Q: The target is a DUF2187 domain-containing protein from Loigolactobacillus: MAQSNHTAPEENEQSRRFTAGDQVQITKEQGIPDCIGTITKKYVNSALVKLEAGGKITPKIMEEINGRYVVSYRHLQKVQSEPENA

The starting binder is a nanobody, numbered sequentially along its chain: QVQLQESGGGLVQAGGSLRLSCAASGSISSDGWMTWYRQAPGKQREWVATMNGDGGKYYASSVEGRFTLSRDNAKNTVYLQMNSLKPEDTAVYYCNLFQNLTQYWGQGTQVTVSS

This is the structural model for those sequences.
């Protein structure tokens, strides 16, 4: 009864769409501009995202936020990279 | 689908100029952005400058005032004009396009600045 039943479904269709290591776009997250990054840790309703410099994320912004931001899954979508030698 | 091709790299004396081009084989959306990165031997890849699809331009502090982005929409090409070049600007320069949840990378172009 114990632990397996405490991860009830209400936590989690959104969380299941992402895995640590996924590259994601962040949109509409208060406090940072739209950007991309990589999920490093998952929480119940959010993920810790290591941000990539580029787009509107400058080195100054990276220093101010220590390169990482906690982002609601509702503001994430997976990103694909085309191979350099495709 | 989109292919990127950098050009314009080469050897130049300190104080000189080069113009890099990044030509895209397809349309660049207004929601996308094109970014120049560079990587010198033994160093991590470094952000240099970004052009948004709406024309907004952003630069790393190490190049601001010396490098300028522009674009030719008819050619789907973004340019990086590099002036007052220094030996520390020596690197392989890569263009990257992000649009429609996809990143595209060029192959890179070598810039070497001699003293």
């Amino acid at each position: 009864m114990a632990q397996s039943n405490h991860t009830a479904p209400e936590e989690n269709e959104q969380s299941r769409r992402f895995t640590a290591g996924d590259q994601v776009q962040i949109t509409k997250e208060q406090g940072i501009p739209d950007c991309i990054g990589t999920i490093t840790k998952k929480y119940v309703n959010s993920a810790l995202v290591k941000l990539e410099a580029g787009g509107k994320i400058t080195p100054k912004i990276m220093e101010e936020i220590n390169g990482r931001y906690v982002v609601s899954y509702r503001h994430l979508q997976k990103v694909q990279s085309e191979p350099e030698n495709a | 689908q989109v292919q990127l091709q950098e050009s314009g790299g080469g050897l130049v004396q300190a104080g000189g100029s080069l113009r890099l081009s990044c030509a895209a084989s397809g349309s660049i959306s207004s929601d996308g952005w094109m970014t120049w990165y560079r990587q010198a031997p033994g160093k991590q890849r470094e952000w240099v400058a970004t052009m948004n699809g709406d024309g907004g331009k952003y630069y790393a502090s190490s190049v601001e005032g010396r490098f300028t982005l522009s674009r030719d929409n008819a050619k789907n090409t973004v340019y990086l004009q590099m002036n007052s070049l220094k030996p520390e600007d020596t690197a392989v320069y890569y263009c990257n396009l992000f649009q429609n949840l996809t990143q595209y990378w060029g192959q890179g172009t070598q810039v070497t600045v001699s003293s």

A: All structures and effects here are computed, by comparing predicted interfaces, and none is measured.

Q: In the binder's CDR2, Asn52 grazes target Lys56 and Tyr58 grazes target Gly55. In CDR3, Tyr104 rests on target Glu82. Is binding predicted to be better with Asn52Asp + Tyr58Asp + Tyr104Pro?

A: No, far worse. The variant has no reliable docking position. Proline may distort the end of CDR3, or two extra acids may be too many for CDR2, but the three effects cannot be separated. The starting design remains the parent sequence.

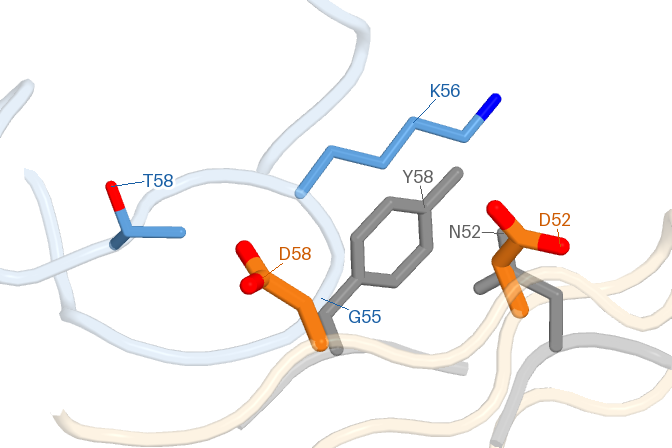
Asn52Asp and Tyr58Asp near target Gly55, Lys56 and Thr58, with old side chains gray, new ones orange and target residues blue. These views use one predicted model apiece and draw its polar contacts as dashes; the discussion ignores those that don't recur across predictions.

Q: Binder Thr35 has no steady contact, and Asn52 only brushes target Lys56. Binder Leu101 lies against target Gln25 and Gln77 and makes a backbone hydrogen bond with Gln80. Should I worry that Thr35Tyr + Asn52Gln + Leu101Val might wreck binding?

A: Yes, binding is predicted to worsen sharply, and the complex becomes uncertain. A bulky tyrosine could crowd the binding face, while valine has less reach than leucine. None of these mutations is kept.

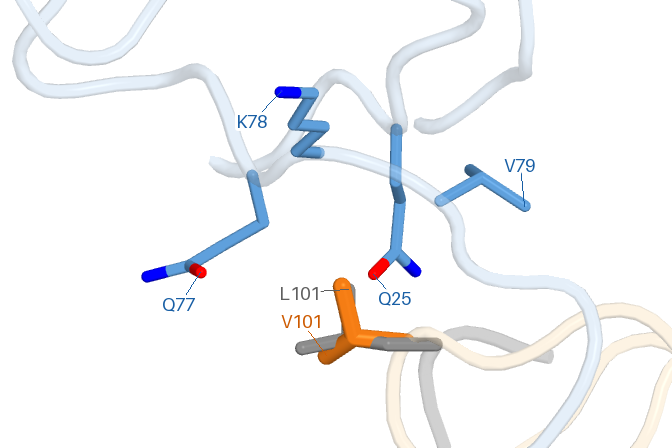
Leu101Val beside target Gln25, Gln77, Lys78 and Val79.

Q: Binder Thr35 still lacks a steady partner, while Asn52 and Tyr58 just reach target Lys56 and Gly55. What happens to binding in the Thr35Met + Asn52Asp + Tyr58Gly variant?

A: It likely goes up a great deal. Asp52 forms a salt bridge with target Lys56 and sits against Gly55. Binder Gly58 makes a backbone hydrogen bond with target Gly55, and Met35 lightly touches target Ile36 and Ala53.

The binder's tryptophans shift too. Trp33 trades target Gly55 for Asp34 and Gly54, and Trp47 trades target Pro59 for Glu52. Removing the tyrosine ring plausibly lets the backbones meet while the aspartate pairs with the lysine. Credit belongs to the set, since Asn52Asp also appears in the unsuccessful first step. This becomes the parent sequence.

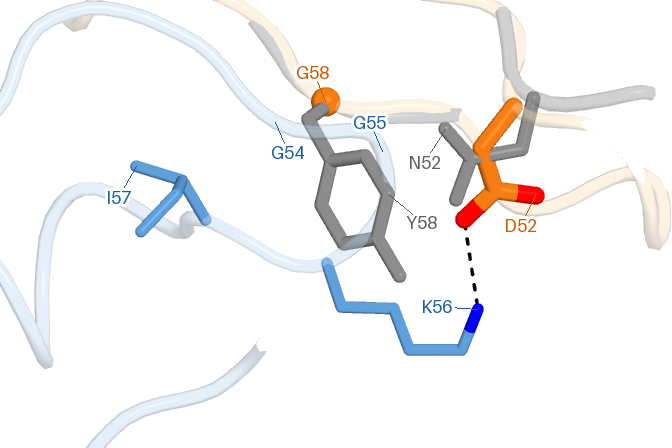
Tyr58Gly and Asn52Asp alongside target Gly54, Gly55, Lys56 and Ile57.

Q: In CDR3, Phe98 covers target Gln25, Ile36 and Val79, and Leu101 leans on target Gln25 and Gln77. Does the Phe98Gly + Leu101Val variant gain or lose affinity?

A: It is predicted to lose much of its affinity, with no convincing bound arrangement. Deleting the ring and shortening its neighbor probably leaves the target's hydrophobic Ile36 and Val79 patch poorly covered. The parent sequence stands.

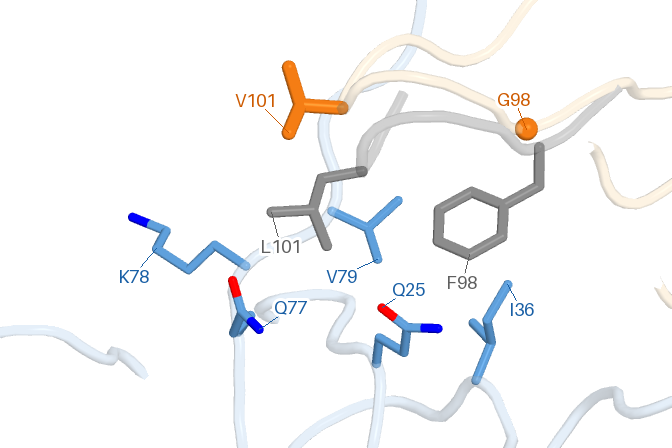
Leu101Val and Phe98Gly facing target Gln25, Ile36, Gln77, Lys78 and Val79.

Q: Binder Met35 skims target Ile36 and Ala53, and Leu101 lies on target Gln25 and Gln77. Is Met35His + Leu101Glu an upgrade over the parent sequence?

A: No, it is a large predicted downgrade and is set aside. No dependable complex emerges. Both mutations replace a nonpolar side chain with a polar one, which may be costly to bury without a suitable partner.

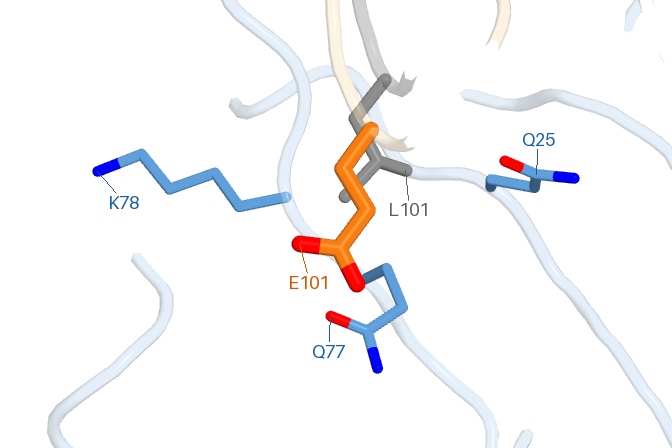
Leu101Glu near target Gln25, Gln77 and Lys78.

Q: Gly32 in CDR1 makes no lasting contact, and Tyr59 in CDR2 brushes target Ile57 and Pro59. Does the binder bind better with Gly32Ser + Tyr59Met?

A: Yes, it is predicted to bind better. Met59 makes a backbone hydrogen bond with target Ile57, extending the pairing beside binder Gly58. The side chain does not make that bond, so flexible methionine may simply let the backbone settle closer. Ser32 also has no steady contact, leaving any contribution from it unexplained. Both mutations join the parent sequence.

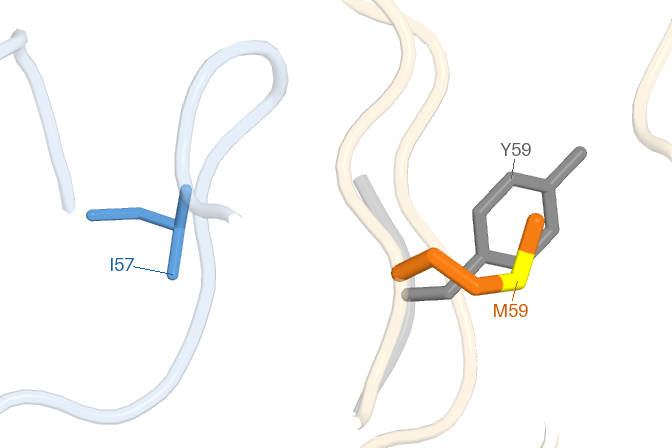
Tyr59Met next to target Ile57.

Q: Binder Asp52 pairs with target Lys56 and touches Gly55, Lys57 bonds backbone to backbone with target Gly55, and Thr102 rests on target Glu82. I'm worried about Asp52Gln + Lys57Gln + Thr102Gln. Should I be?

A: Yes, binding is expected to weaken greatly. Gln52 still touches target Gly55 but cannot form the salt bridge, and Gln57 loses the backbone bond. Binder Trp33 comes off target Gly54, and Trp47 comes off target Glu52 and Ile57. Gln102 gains a hydrogen bond to target Gln80, apparently too little to offset the loosening around CDR2. The variant is dropped.

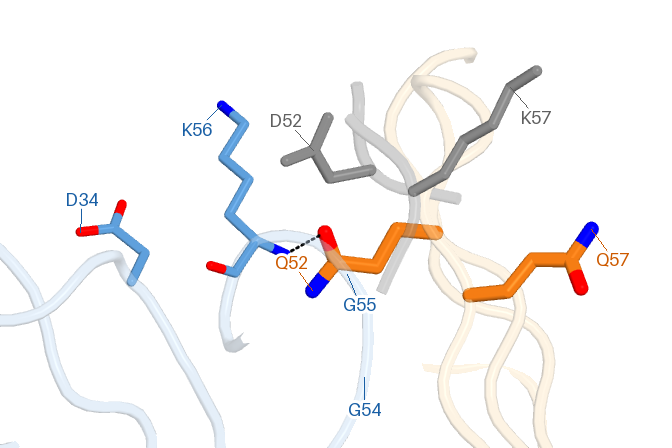
Asp52Gln and Lys57Gln with target Asp34, Gly54, Gly55 and Lys56.

Q: Binder Gly56 lightly touches target Gly55 and Lys56. Binder Gln103 hydrogen-bonds to target Gln23 and Ser81, lies on Val79, and pairs its backbone with Gln80 and Glu82. What does Gly56Gln + Gln103Lys do to binding?

A: It likely falls steeply, and the binder's placement is unresolved. Glutamine's amide can both donate and accept hydrogen bonds, whereas lysine's tip only donates, so the network at 103 may suffer. Losing glycine could also strain the CDR2 turn. Neither mutation carries forward.

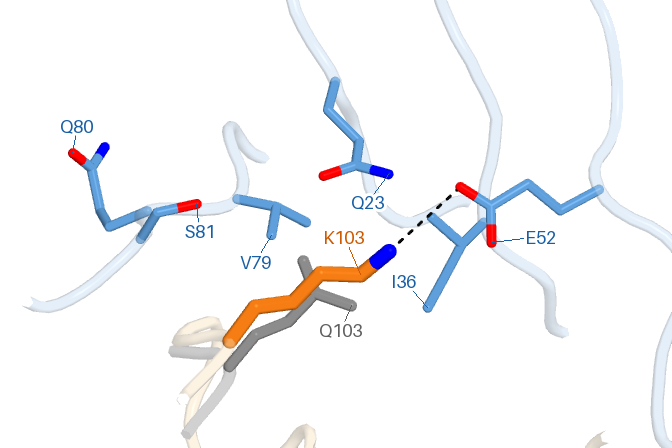
Gln103Lys among target Gln23, Ile36, Glu52, Val79, Gln80 and Ser81.

Q: Binder Trp33 spans target Asp34, Cys35, Ile36 and Gly54, and Gly58 makes its backbone bond with target Gly55. Tell me whether Trp33Val + Gly58Val gains or loses affinity.

A: It loses heavily in the prediction, which finds no trustworthy fit. Valine is probably too small to replace the broad indole ring, and at 58 it may obstruct the close approach of the backbones. The parent sequence is unchanged.

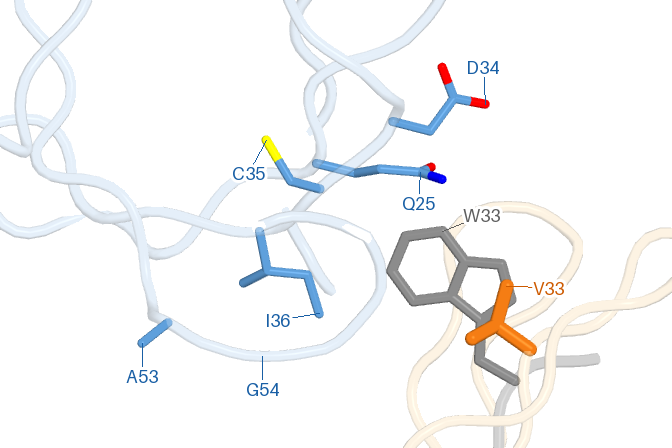
Trp33Val against target Gln25, Asp34, Cys35, Ile36, Ala53 and Gly54.

Q: Binder Thr102 touches target Glu82, and Gln103 has its bonds to target Gln23, Gln80, Ser81 and Glu82. Would Thr102Leu + Gln103Trp be an upgrade?

A: No, the predicted downgrade is large, so it is not adopted. Trp103 keeps a hydrogen bond to target Gln23 and lies against Gln23, Ile36 and Val79, while Leu102 moves to target Gln80. However, the bond to target Ser81 and both backbone bonds at 103 disappear, and binder Tyr104 leaves target Glu82. The extra bulk seems to add packing at the expense of backbone alignment.

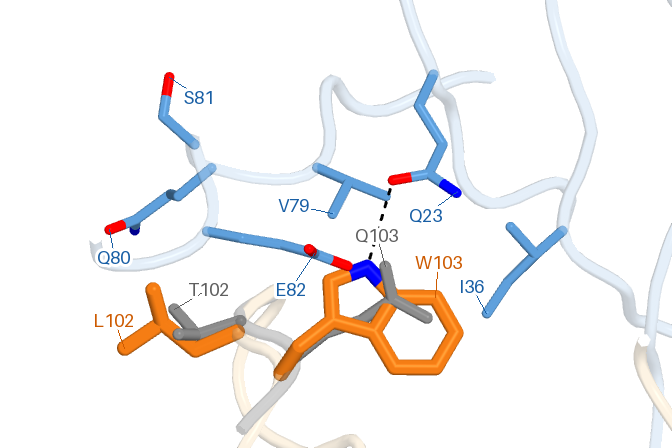
Gln103Trp and Thr102Leu beside target Gln23, Ile36, Val79, Gln80, Ser81 and Glu82.

Q: Binder Thr50 sits on target Gly54 and Gly55, Gly58 bonds to target Gly55, and Tyr104 rests on target Glu82. Is binding better with Thr50Asn + Gly58Met + Tyr104Gly?

A: No, it is predicted to be far worse, without a well-defined complex. The CDR2 mutations may spoil the snug fit against the target's glycines, while Gly104 removes a ring from the other side of the interface. All three are discarded.

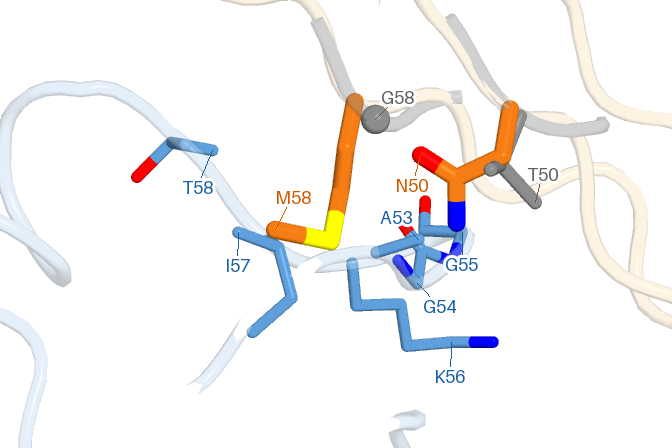
Gly58Met and Thr50Asn along the target stretch from Ala53 to Thr58.

Q: Binder Gly58 pairs with the backbone of target Gly55, and Thr102 contacts target Glu82. Might Gly58Leu + Thr102Ser wreck binding?

A: Yes, predicted binding drops sharply and the docking is unclear. Serine lacks only a methyl group relative to threonine, so leucine is the likelier cause. That would fit a preference for no side chain at 58, although this position is never changed alone. The parent sequence stays.

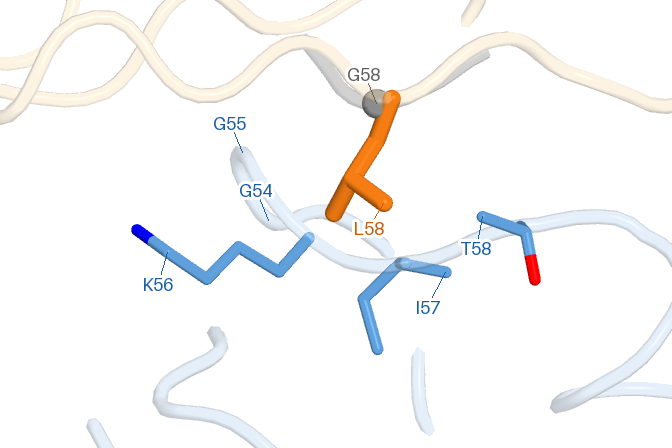
Gly58Leu by the target stretch from Gly54 to Thr58.

Q: Binder Phe98 covers target Gln25, Ile36 and Val79, Gln103 bonds to target Gln23 and Gln80 through Glu82, and Tyr104 touches target Glu82. What happens with Phe98Ser + Gln103Thr + Tyr104Lys?

A: Binding likely goes far down, and no credible pose remains. Serine cannot supply the ring's hydrophobic cover, and threonine is probably too short for glutamine's side-chain bonds. Any attraction between Lys104 and target Glu82 does not rescue the variant, which is left behind.

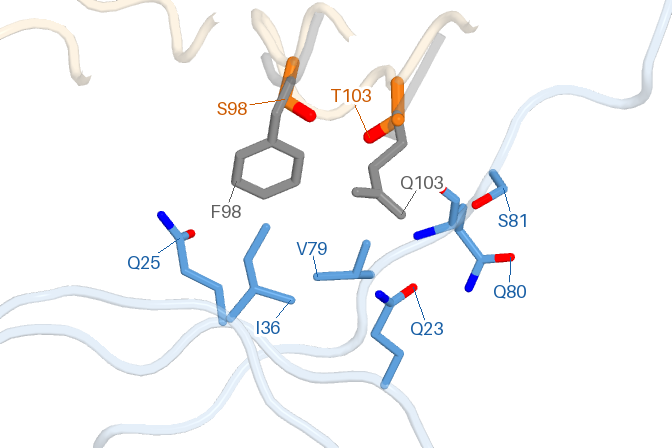
Gln103Thr and Phe98Ser near target Gln23, Gln25, Ile36, Val79, Gln80 and Ser81.

Q: Binder Asp52 has its salt bridge to target Lys56, Phe98 lies on the target's Ile36 and Val79 patch, and Tyr104 meets target Glu82. Is affinity gained or lost with Asp52Asn + Phe98Tyr + Tyr104Phe?

A: A great deal is lost in the prediction, and the bound orientation is in doubt. The mutations look conservative, but asparagine removes the charge that pairs with the lysine, and Tyr98 may push a hydroxyl into a nonpolar contact. Phe104 also loses a hydroxyl. The parent sequence is retained.

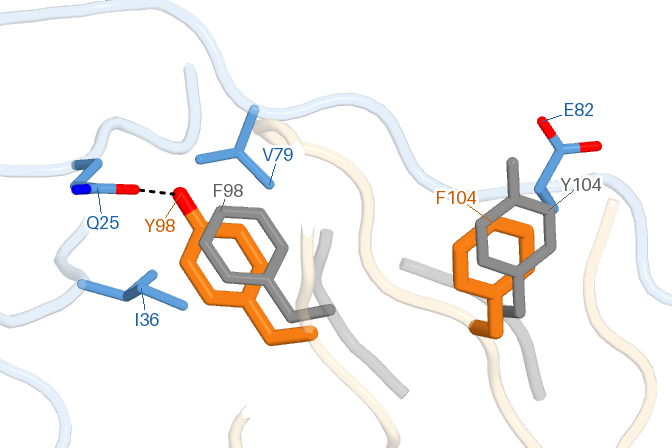
Phe98Tyr and Tyr104Phe with target Gln25, Ile36, Val79 and Glu82.

Q: Binder Gly56 skims target Gly55 and Lys56, Leu101 lies on target Gln25 and Gln77, and Tyr104 touches target Glu82. Is Gly56Pro + Leu101Val + Tyr104Lys an upgrade?

A: No, it is a steep predicted downgrade and is not kept. Val101 holds target Gln77 and the backbone bond to Gln80 but misses Gln25. Lys104 touches target Glu82 without a salt bridge. Pro56 has no steady contact, binder Asp52 slips off target Gly55, and Trp47 loses target Glu52 and Ile57, though Trp33 regains target Gly55. Proline may reshape CDR2 while valine thins the CDR3 packing.

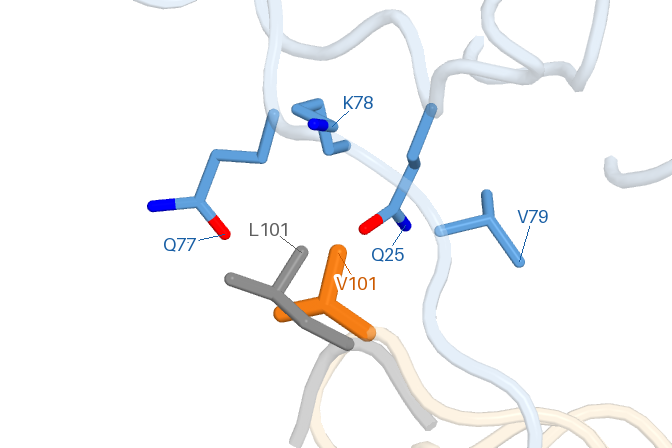
Leu101Val shown with target Gln25, Gln77, Lys78 and Val79.

Q: Binder Thr50 nestles against target Gly54 and Gly55, and Leu101 against target Gln25 and Gln77. Does Thr50Val + Leu101Ser improve binding?

A: No, binding is predicted to be much worse, with no settled placement. Valine keeps threonine's shape but loses its hydroxyl, and serine gives up most of leucine's packing surface. Either could matter, and neither is kept.

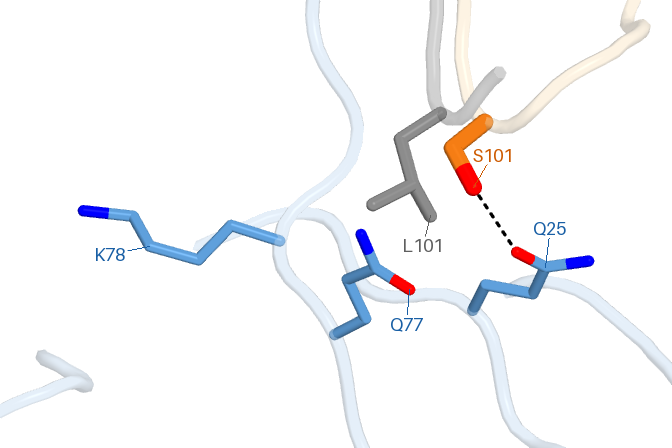
Leu101Ser facing target Gln25, Gln77 and Lys78.

Q: Binder Asp52 pairs with target Lys56, while Leu101 touches target Gln25 and Gln77 and bonds to the Gln80 backbone. Should Asp52Leu + Leu101Gly worry me?

A: Yes, a large loss of binding is expected, and the complex cannot be modelled reliably. Leucine offers the lysine no charge, while glycine removes the side chain at 101 and may make CDR3 floppier. The parent sequence holds.

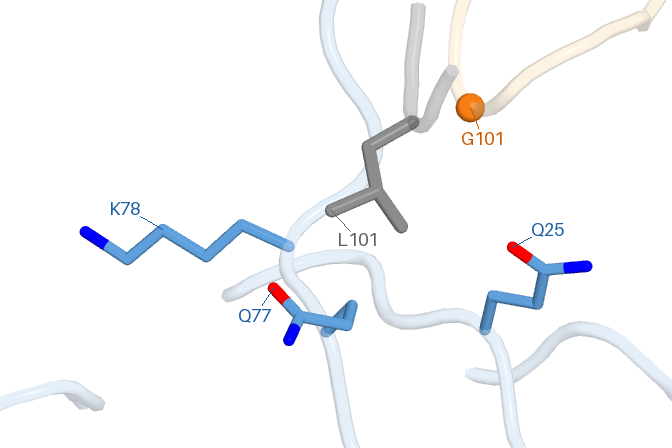
Leu101Gly opposite target Gln25, Gln77 and Lys78.

Q: Binder Gly56 grazes target Gly55 and Lys56, Leu101 rests on target Gln25 and Gln77, and Tyr104 on target Glu82. How does binding respond to Gly56Phe + Leu101Phe + Tyr104Thr?

A: It likely goes down a long way. Phe101 preserves leucine's contacts and Phe56 lies against target Lys56, but Thr104 hardly reaches target Glu82. Binder Trp33 shifts from target Gly54 to Gly55, Trp47 exchanges target Glu52 and Ile57 for Gly54, and Thr50 gains a hydrogen bond to the target's Gly55 backbone. The ring at 56 may push this face into a less favorable seat, though the contacts alone do not explain so large a drop. The variant is set aside.

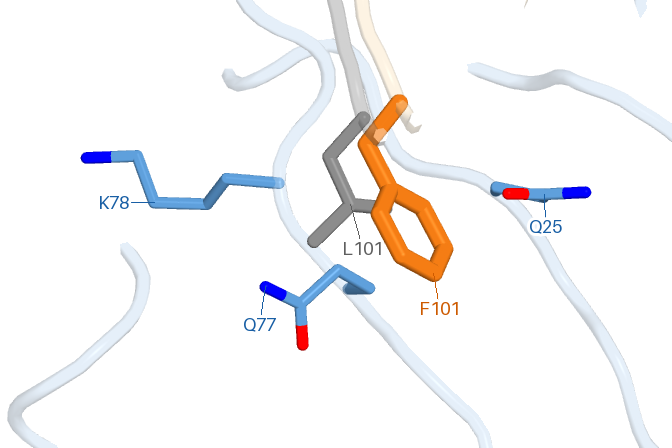
Leu101Phe alongside target Gln25, Gln77 and Lys78.

Q: Binder Asp52 and Asp54 both form salt bridges with target Lys56. Does Asp52Lys + Asp54Ile gain or lose affinity?

A: It is predicted to lose a great deal, leaving no clear binding mode. Both acidic partners vanish, and the new lysine probably repels the target's. The parent sequence stays as it is.

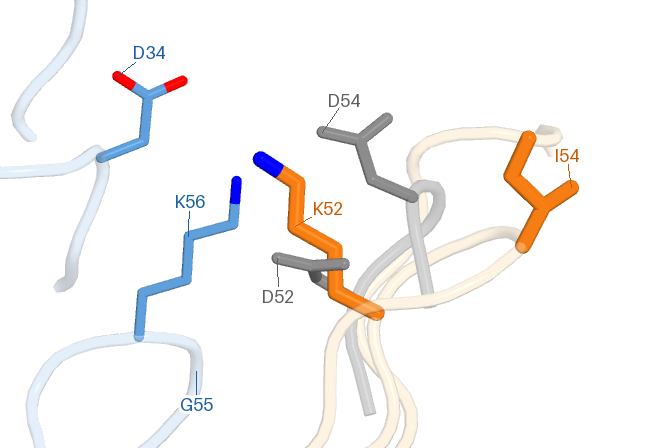
Asp52Lys and Asp54Ile near target Asp34, Gly55 and Lys56.

Q: Which design comes out best overall?

A: The one carrying Gly32Ser + Thr35Met + Asn52Asp + Tyr58Gly + Tyr59Met. Its interface is confidently modelled, and it is predicted to bind far better than the start: QVQLQESGGGLVQAGGSLRLSCAASGSISSDSWMMWYRQAPGKQREWVATMDGDGGKGMASSVEGRFTLSRDNAKNTVYLQMNSLKPEDTAVYYCNLFQNLTQYWGQGTQVTVSS

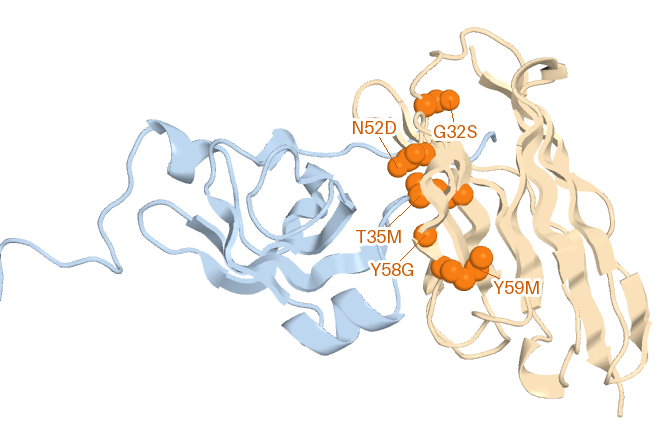
The whole final complex, with the target pale blue, the binder pale orange and side chains that differ from the start as orange spheres.

Q: What does this target want from a binder?

A: Every step combines mutations, so single-position preferences are inferences. Along the target's Gly54 to Ile57 loop, the predictions favor a close CDR2 fit: Asp52 and Asp54 to pair with target Lys56, compact Thr50, glycines at 56 and 58, and backbone bonds from binder residues 57 through 59. The broad rings of binder Trp33 and Trp47 pack alongside, and framework Ser61 and Glu64 touch target Pro59.

In CDR3, they favor aromatic Phe98 over target Ile36 and Val79, and a sizeable nonpolar side chain such as Leu101 against target Gln25 and Gln77. Binder Gln103 supplies an amide for target Gln23 and Ser81. The backbone at 101 and 103 pairs with target Gln80 and Glu82, with Thr102 and Tyr104 resting on the latter.

The predictions argue against removing the CDR2 acids, adding bulk at 56 or 58, shrinking Trp33, Phe98 or Leu101, or trading backbone hydrogen bonds for larger side chains.